Designing a nanobody against a bacterial HMA domain protein

The target was a small bacterial protein containing an HMA (heavy-metal-associated) domain, and the binder was a nanobody of 122 residues.

Target sequence: MGAEDYQILTASAMQNILVFKTNIQSEGDLHIVKQIMCAIGIEDWNVDRKDIDCVLRVVSNEFSETQMIAHVTAAGFVCEELE

Starting nanobody: QVQLVESGGGLVQAGGSLRLSCAASGRTISDYDVGWFRQAPGKERDIVAAIIADDGSTYYADSVKGRFTISRDNAKNTVYLQMNSLKPEDTAVYYCNASLVGPGGRPEDTSWGQGTQVTVSS

Co-folded model of the target and the binder:
């Protein structure tokens, strides 16, 4: 196991949680969001559709809030940083 | 695992039309959520249209609504993207994606084609 492999494993252990206000609500909306997340390689996400803000929670070390907003809004959803 | 082959791309003048095909083998395409994505040079791969496994409901990105139509032919195991009124900003590599219904986000839950180039000139 080389130094690059060790660095990759160490970076993957540090997890960032991104949270957004959205209008993602229907089952159909969730199918679309899943397609987007699969396309960009995000495995750990959820939407709390019982929350008035339909909070999207994403675990990613690879994407910034700005990048996530761009992907979600490109699909036609409202997406703003929460907090 | 489902294998996907895109075809139908090419060079077309603005205002023209193309139909992309996503032919599936190894699995029944109607068991998957199928999406068309596109990636222009220097841009990320973004969703264009999708057709849902269960009820066949369709989705379109705002930038293509009214111009693009996604459809599925189960007899041919193929999903299509009819692209009308094409614009230079539609220029991209178009990819077909099939995602199993279930837990989200894992690469092994999805299959991609190799992509087909669409170039729209003015």
């Amino acid at each position: 196991m080389g130094a690059e492999d060790y660095q990759i494993l160490t970076a993957s252990a540090m997890q960032n949680i991104l949270v957004f206000k959205t209008n993602i609500q229907s089952e159909g909306d969730l199918h679309i969001v899943k397609q987007i997340m699969c396309a960009i390689g995000i495995e750990d996400w959820n939407v709390d559709r019982k929350d008035i803000d339909c909070v999207l929670r994403v675990v990613s070390n690879e994407f910034s809030e700005t990048q996530m907003i761009a992907h979600v809004t490109a699909a036609g959803f409202v997406c703003e940083e929460l907090e | 695992q489902v294998q996907l082959v895109e075809s139908g791309g090419g060079l077309v003048q603005a205002g023209g039309s193309l139909r992309l095909s996503c032919a599936a083998s190894g699995r029944t395409i109607s068991d998957y959520d199928v999406g068309w994505f596109r990636q222009a040079p220097g841009k990320e791969r973004d969703i264009v249209a999708a057709i849902i496994a269960d009820d066949g409901s369709t989705y379109y990105a705002d930038s293509v609504k009214g111009r693009f139509t996604i459809s599925r032919d189960n007899a041919k195991n193929t999903v299509y993207l009819q692209m009308n009124s094409l614009k230079p900003e539609d220029t991209a590599v178009y990819y077909c994606n099939a995602s199993l219904v279930g837990p989200g986000g894992r690469p092994e839950d999805t299959s991609w084609g190799q992509g087909t180039q669409v170039t729209v000139s003015s």

The target's site comprised a helix running through His31, Ile32, Lys34, Gln35, Cys38 and Ala39, the following loop with Glu43, and a second helix bearing His71 and Ala75. The nanobody initially met the first helix with all three CDR loops and its framework, while CDR3 extended to Glu43. Its residues are numbered sequentially, not by an antibody convention.

All structures and outcomes here were predicted by computation, and none was measured. Each candidate was built on, and compared with, the best design up to that point, called the parent.

1. Variant I52Y, Y59I behaved in the predictions as a severely compromised binder. In the parent's CDR2, Ile52 lay against target His31, while Tyr59 covered target Ile32 and Ala75 and hydrogen-bonded to the Ala75 backbone. Isoleucine cannot make that bond, and tyrosine at 52 adds bulk. Either might have mattered, but no reliable pose emerged.

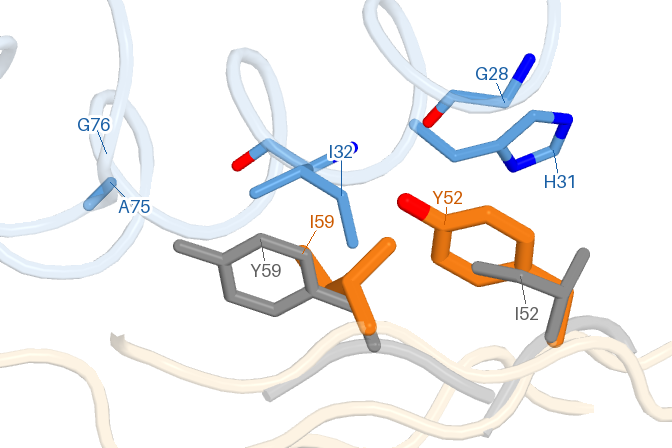
I52Y and Y59I laid onto the parent's pose near target His31, Ile32 and Ala75, with old side chains gray, new ones orange and target residues blue. In every panel, a dashed line is a polar contact in that particular model; the discussion ignores those that don't recur across predictions.

2. For the binder carrying G35T and Y59L, predicted association was on par with the parent, though in a different pose. In CDR1, Gly35 had only grazed target Gln35, whereas Thr35 touched target Ala74 and hydrogen-bonded to its backbone. Leu59 gave up the tyrosine's contacts and merely brushed target Ala39, Ile40 and His71. Gains and losses apparently balanced, and the parent stayed.

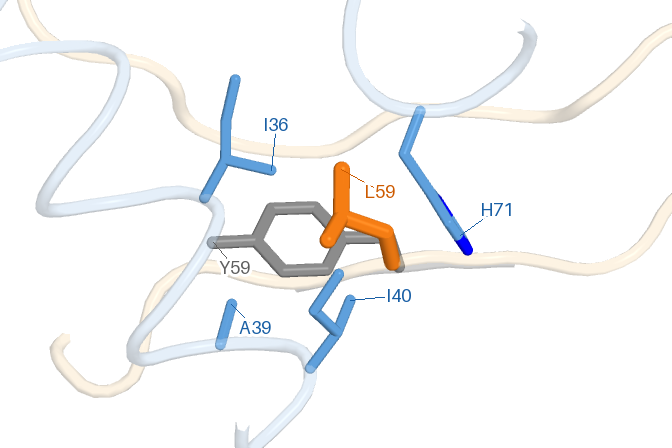
Y59L near target Ala39, Ile40 and His71, with the old binder laid onto the new pose.

3. Once G35L, Y59V, L100D and G105M were introduced, the nanobody was predicted to be a far weaker binder, with no dependable pose. Valine removed the hydrogen-bonding group at 59, and two glycines near the target became bulky. Leu100 had bonded to target Lys34 through its backbone, which aspartate could in principle still do. No single cause could be assigned.

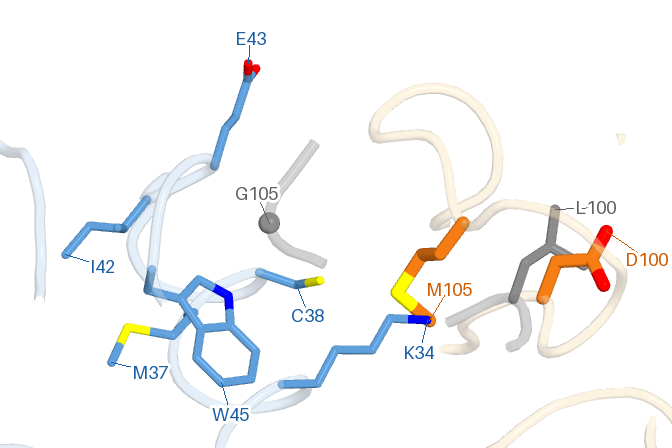
G105M and L100D laid onto the parent's pose near target Lys34, Glu43 and Trp45.

4. The I52D variant's predicted affinity sank below the parent's. A nonpolar side chain resting on target His31 became a short, charged one, and the complex could not be placed with confidence. Burying a carboxylate is costly unless a partner is well aligned, which perhaps was not the case in this parent.

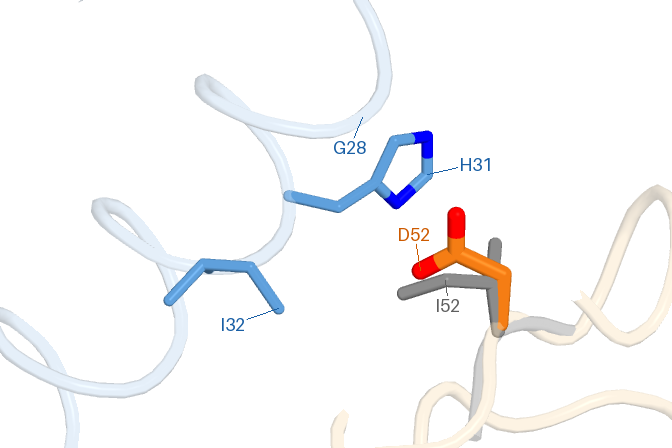
I52D laid onto the parent's pose beside target Gly28, His31 and Ile32.

5. With G35H and R106K, the modelled complex seemed much more loosely bound, and its geometry was uncertain. Histidine put a ring where Gly35 had skimmed target Gln35, so crowding was possible. Lysine kept the charge of Arg106, which had lain against target Glu43, but lacked its broad guanidinium group.

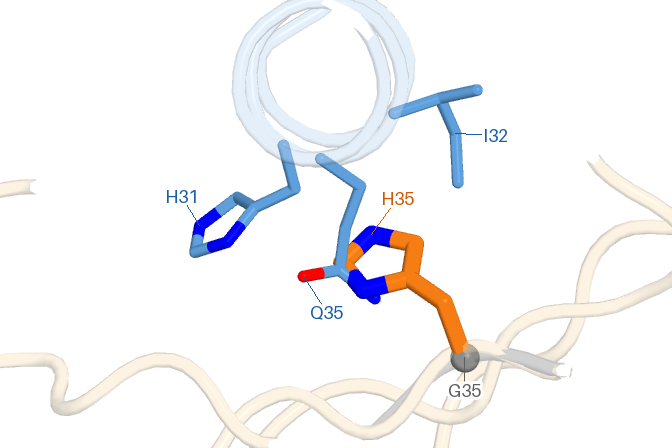
G35H laid onto the parent's pose near target His31, Ile32 and Gln35.

6. Variant G35S, S99G, G102Y, G105R was computed to be a compromised binder. It removed the Ser99 hydroxyl that bonded to target Gln35 and replaced three glycines, including Gly102, whose backbone bonded to target Lys34. Glycine permits unusual backbone angles, so CDR3 may have changed shape, but there was no trustworthy pose to check.

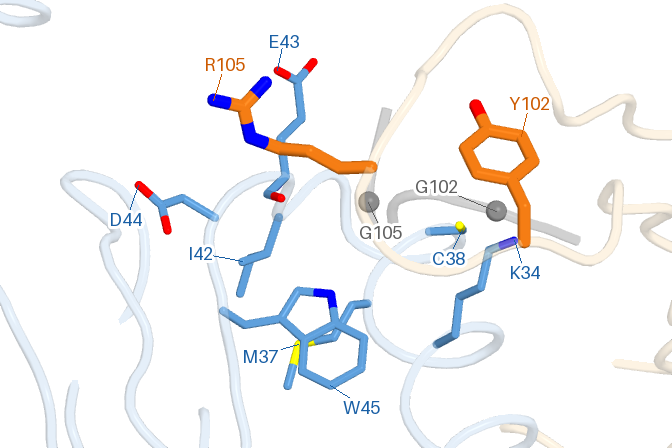
G105R and G102Y laid onto the parent's pose near target Lys34, Glu43 and Trp45.

7. For the binder carrying N97G, association was expected to match the parent's. Asn97, at the base of CDR3, made only slight contact with target Gln35, as did glycine. Elsewhere, binder Asp33 and Gly104 gained backbone hydrogen bonds to target Gln35 and Lys34, respectively, and binder Glu44 reached target Phe63. These brought no net benefit, and the mutation was not kept.

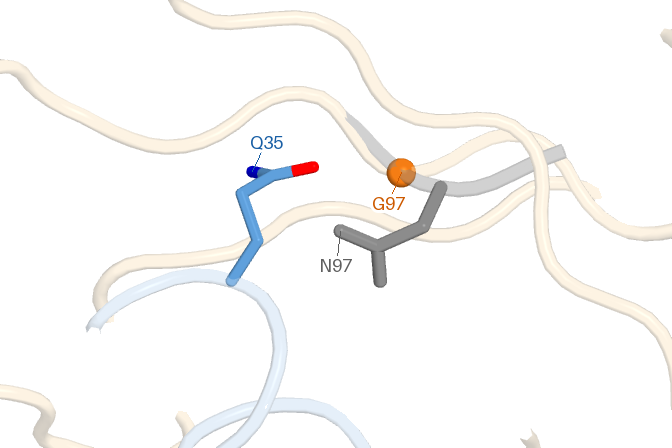
N97G beside target Gln35.

8. Once G105P was introduced, the nanobody was predicted to be neither tighter nor weaker. Gly105 had hovered by the target's Glu43 loop, while proline settled against target Trp45, with a backbone hydrogen bond. The backbone bond to target Lys34 passed from binder Leu100 to Gly104, and binder Pro107 and Glu108 left target Glu43, ending both a contact and a repulsion. The exchange appeared even, so the parent remained.

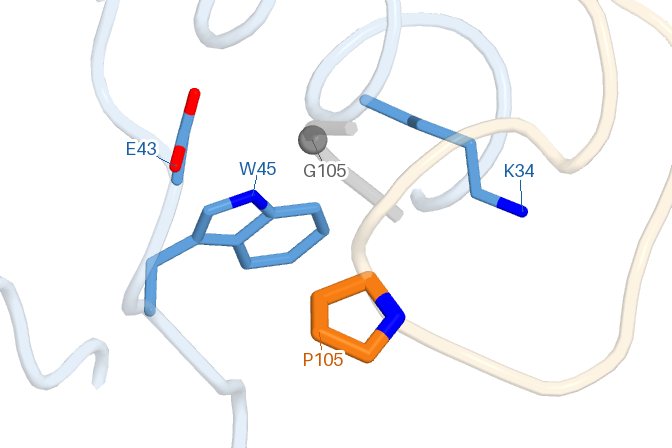
G105P near target Lys34, Glu43 and Trp45, with the old binder laid onto the new pose.

9. The computed affinity of the I52F, S99L, G102S, P103D variant fell below the parent's. Phenylalanine enlarged the side chain facing target His31, and leucine could not reproduce the Ser99 bond to target Gln35. The other mutations altered the CDR3 turn beside target Lys34. With the pose unresolved, their effects could not be separated.

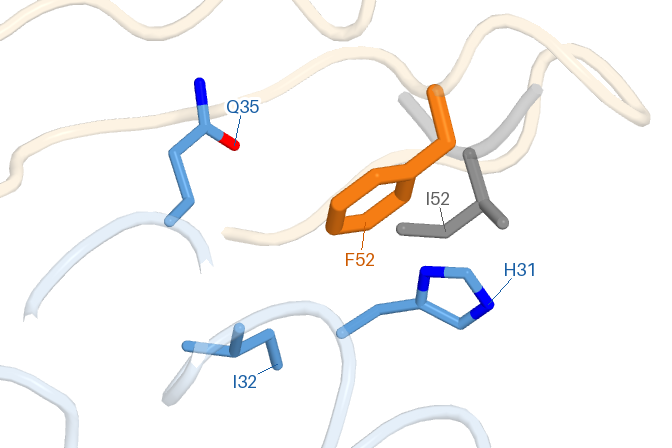
I52F near target His31, Ile32 and Gln35.

10. With I52Y and G105E, the predicted complex seemed far looser and had no convincing arrangement. Glutamate brought negative charge near target Glu43, a plausible repulsion. This was also the third aromatic residue at 52 to accompany a decline, suggesting limited room by target His31, although none was tested alone.

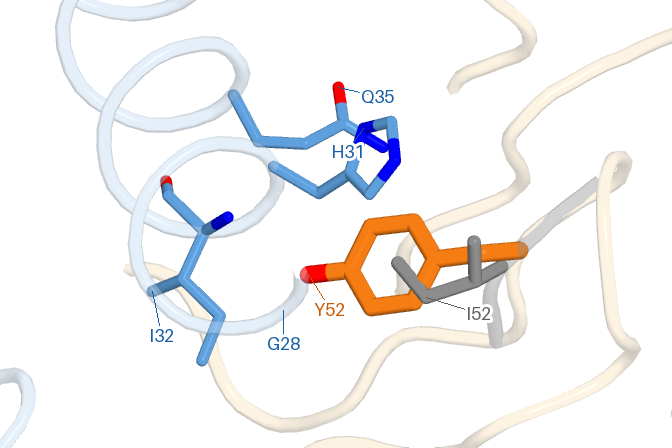
I52Y near target Gly28, His31, Ile32 and Gln35.

11. Variant S99T, G105R behaved in the predictions as an improved binder and became the parent. Thr99 traded the serine's hydrogen bond to target Gln35 for close contact with target Lys34 and Gln35. Arg105 lay along target Glu43 and Trp45, which glycine had hardly reached, and binder Gly104 gained a backbone bond to target Lys34. Fuller packing and a positive charge near the glutamate might both have helped.

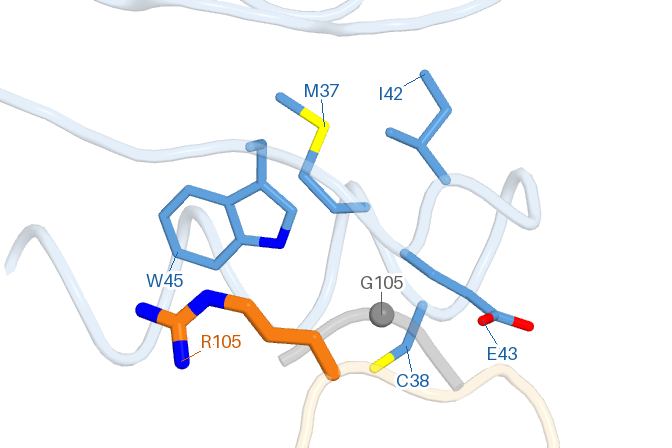
G105R near target Cys38, Glu43 and Trp45.

12. For the binder carrying D33M, T99V, G104H and T110L, predicted association was strongly disfavored relative to the parent, and no firm pose was found. Asp33 had hydrogen-bonded to target His31, Gly104 to target Lys34 through its backbone, and the threonines had touched target Lys34, Gln35 and Cys38. Making three polar side chains nonpolar perhaps suited this partly polar helix poorly.

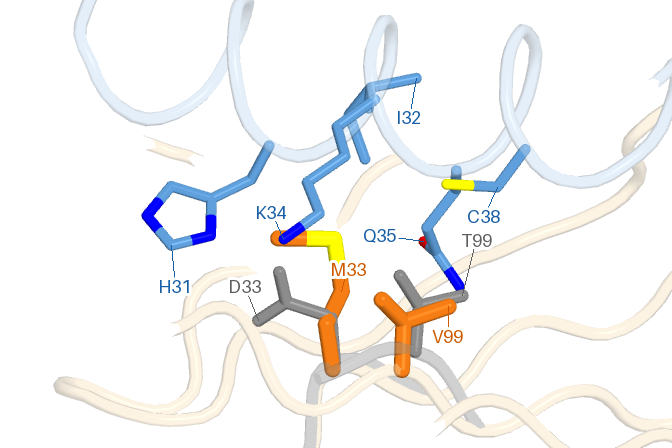
D33M and T99V laid onto the parent's pose near target His31, Lys34, Gln35 and Cys38.

13. Once P107I was introduced, the nanobody was expected to be a much weaker binder. Pro107 had rested against target Gly41 and Glu43, whereas the isoleucine variant could not be positioned reliably. Proline restricts the backbone, and this particular version of CDR3 may have depended on that restraint.

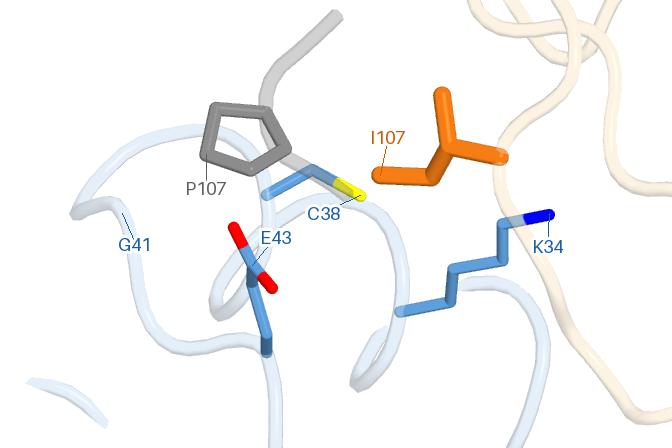
P107I laid onto the parent's pose near target Cys38, Gly41 and Glu43.

14. The Y59N variant's predicted affinity rose above the parent's, and it was carried forward. Asparagine kept the contact with target Ile32 and the hydrogen bond to the target's Ala75 backbone, suggesting that a small polar group could replace the ring. It gave up packing against Ala75 and a bond to target Gly76, and binder Asn97 lost a bond to target Gln35, so the contacts did not explain the gain.

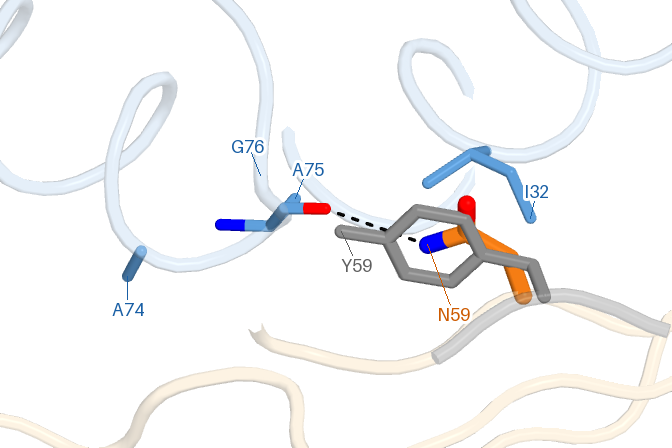
Y59N near target Ile32, Ala75 and Gly76.

15. With D33S, G35T, G102I and R106H, the modelled complex seemed far less tightly bound, without a settled pose. Serine removed the carboxylate of Asp33, which had bonded to target His31. Branched residues replaced glycines near target Gln35 and Lys34, while Arg106 had been only marginally engaged. Lost polar contact or loop strain could have been responsible.

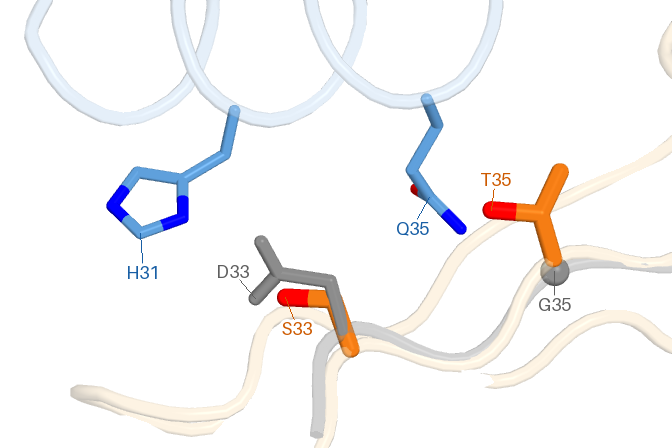
D33S and G35T laid onto the parent's pose near target His31 and Gln35.

16. Variant I52D, R105G, P107I, T110N was predicted to be a greatly improved binder and became the parent. In a shifted pose, Asp52 both touched and hydrogen-bonded to target His31, while binder Asp33 left His31 for a salt bridge with target Lys34. Arg105, by then only loosely engaged, reverted to glycine. Ile107 extended the proline's Glu43 contact to target Cys38 and Gly41 and made a backbone bond to Glu43, plausibly using the amide hydrogen that proline lacks. Thr110 had leaned on target Cys38, whereas Asn110 bonded to the backbone of target Cys38 and Ala39. Since I52D and P107I had each fared worse alone, their value apparently depended on the surrounding sequence and pose.

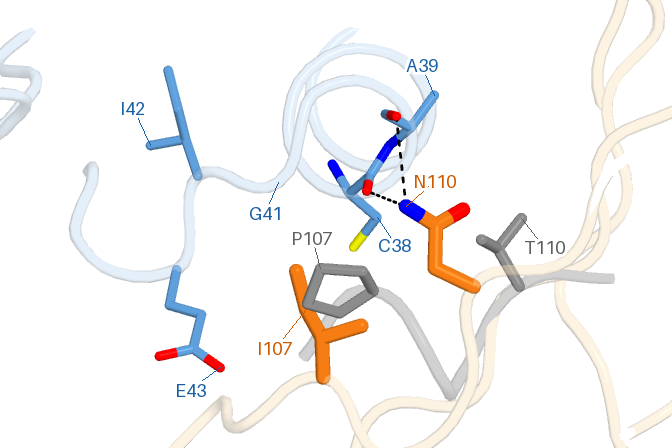
P107I and T110N near target Cys38, Ala39, Gly41 and Glu43.

17. For the binder carrying D55N and G105H, computed association was disfavored relative to the parent. Asn55 lost the aspartate's faint contact with target His31, and His105, like glycine, scarcely reached target Glu43. The hydrogen bond from binder Asp52 to His31 also disappeared, which may explain the decline, though either mutation could have caused it.

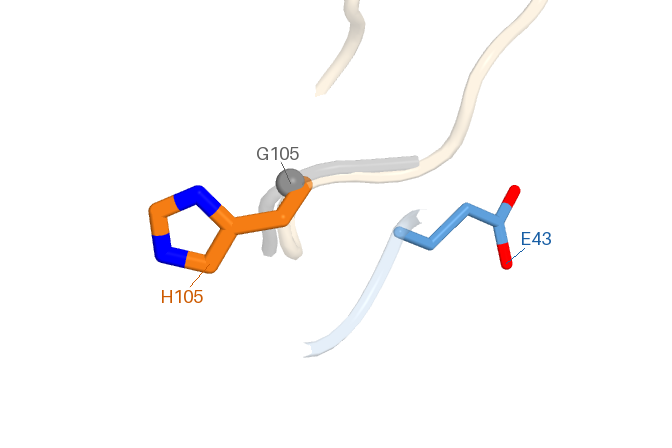
G105H beside target Glu43.

Candidate 16 was the best overall. It differed from the start by I52D, Y59N, S99T, P107I and T110N, and was predicted to bind far more strongly, with a confidently modelled interface.

Final nanobody: QVQLVESGGGLVQAGGSLRLSCAASGRTISDYDVGWFRQAPGKERDIVAAIDADDGSTNYADSVKGRFTISRDNAKNTVYLQMNSLKPEDTAVYYCNATLVGPGGRIEDNSWGQGTQVTVSS

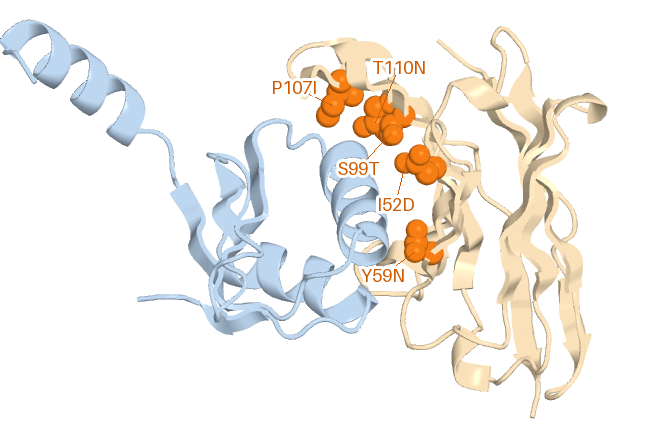
The final complex, with the target pale blue, the binder pale orange and side chains differing from the start as orange spheres.

For this target, the predictions favored polar partners along the first helix: binder Asp33 for target Lys34, Asp52 and Ser57 for His31, and Asn97 for Gln35. They favored nonpolar framework residues beside these, with binder Phe37, Ile47 and Trp112 together covering target Ile32, Gln35, Ile36, Ala39 and Ala75. A compact Asn59 suited target Gly28 and Ile32, while binder Asp62 paired backbone to backbone with target Ala75. Around target Cys38 and Glu43, the preferred combination was a small Thr99, a branched hydrophobic Ile107 and an Asn110 able to bond to the target's backbone.

The predictions disfavored candidates with aromatic residues at binder position 52, large residues at 35, acid at 105, or replacements of Asp33 or Gly102, although all these came with other mutations. Asp52 and Ile107 were favored only as part of a set, and should not be assumed to help singly.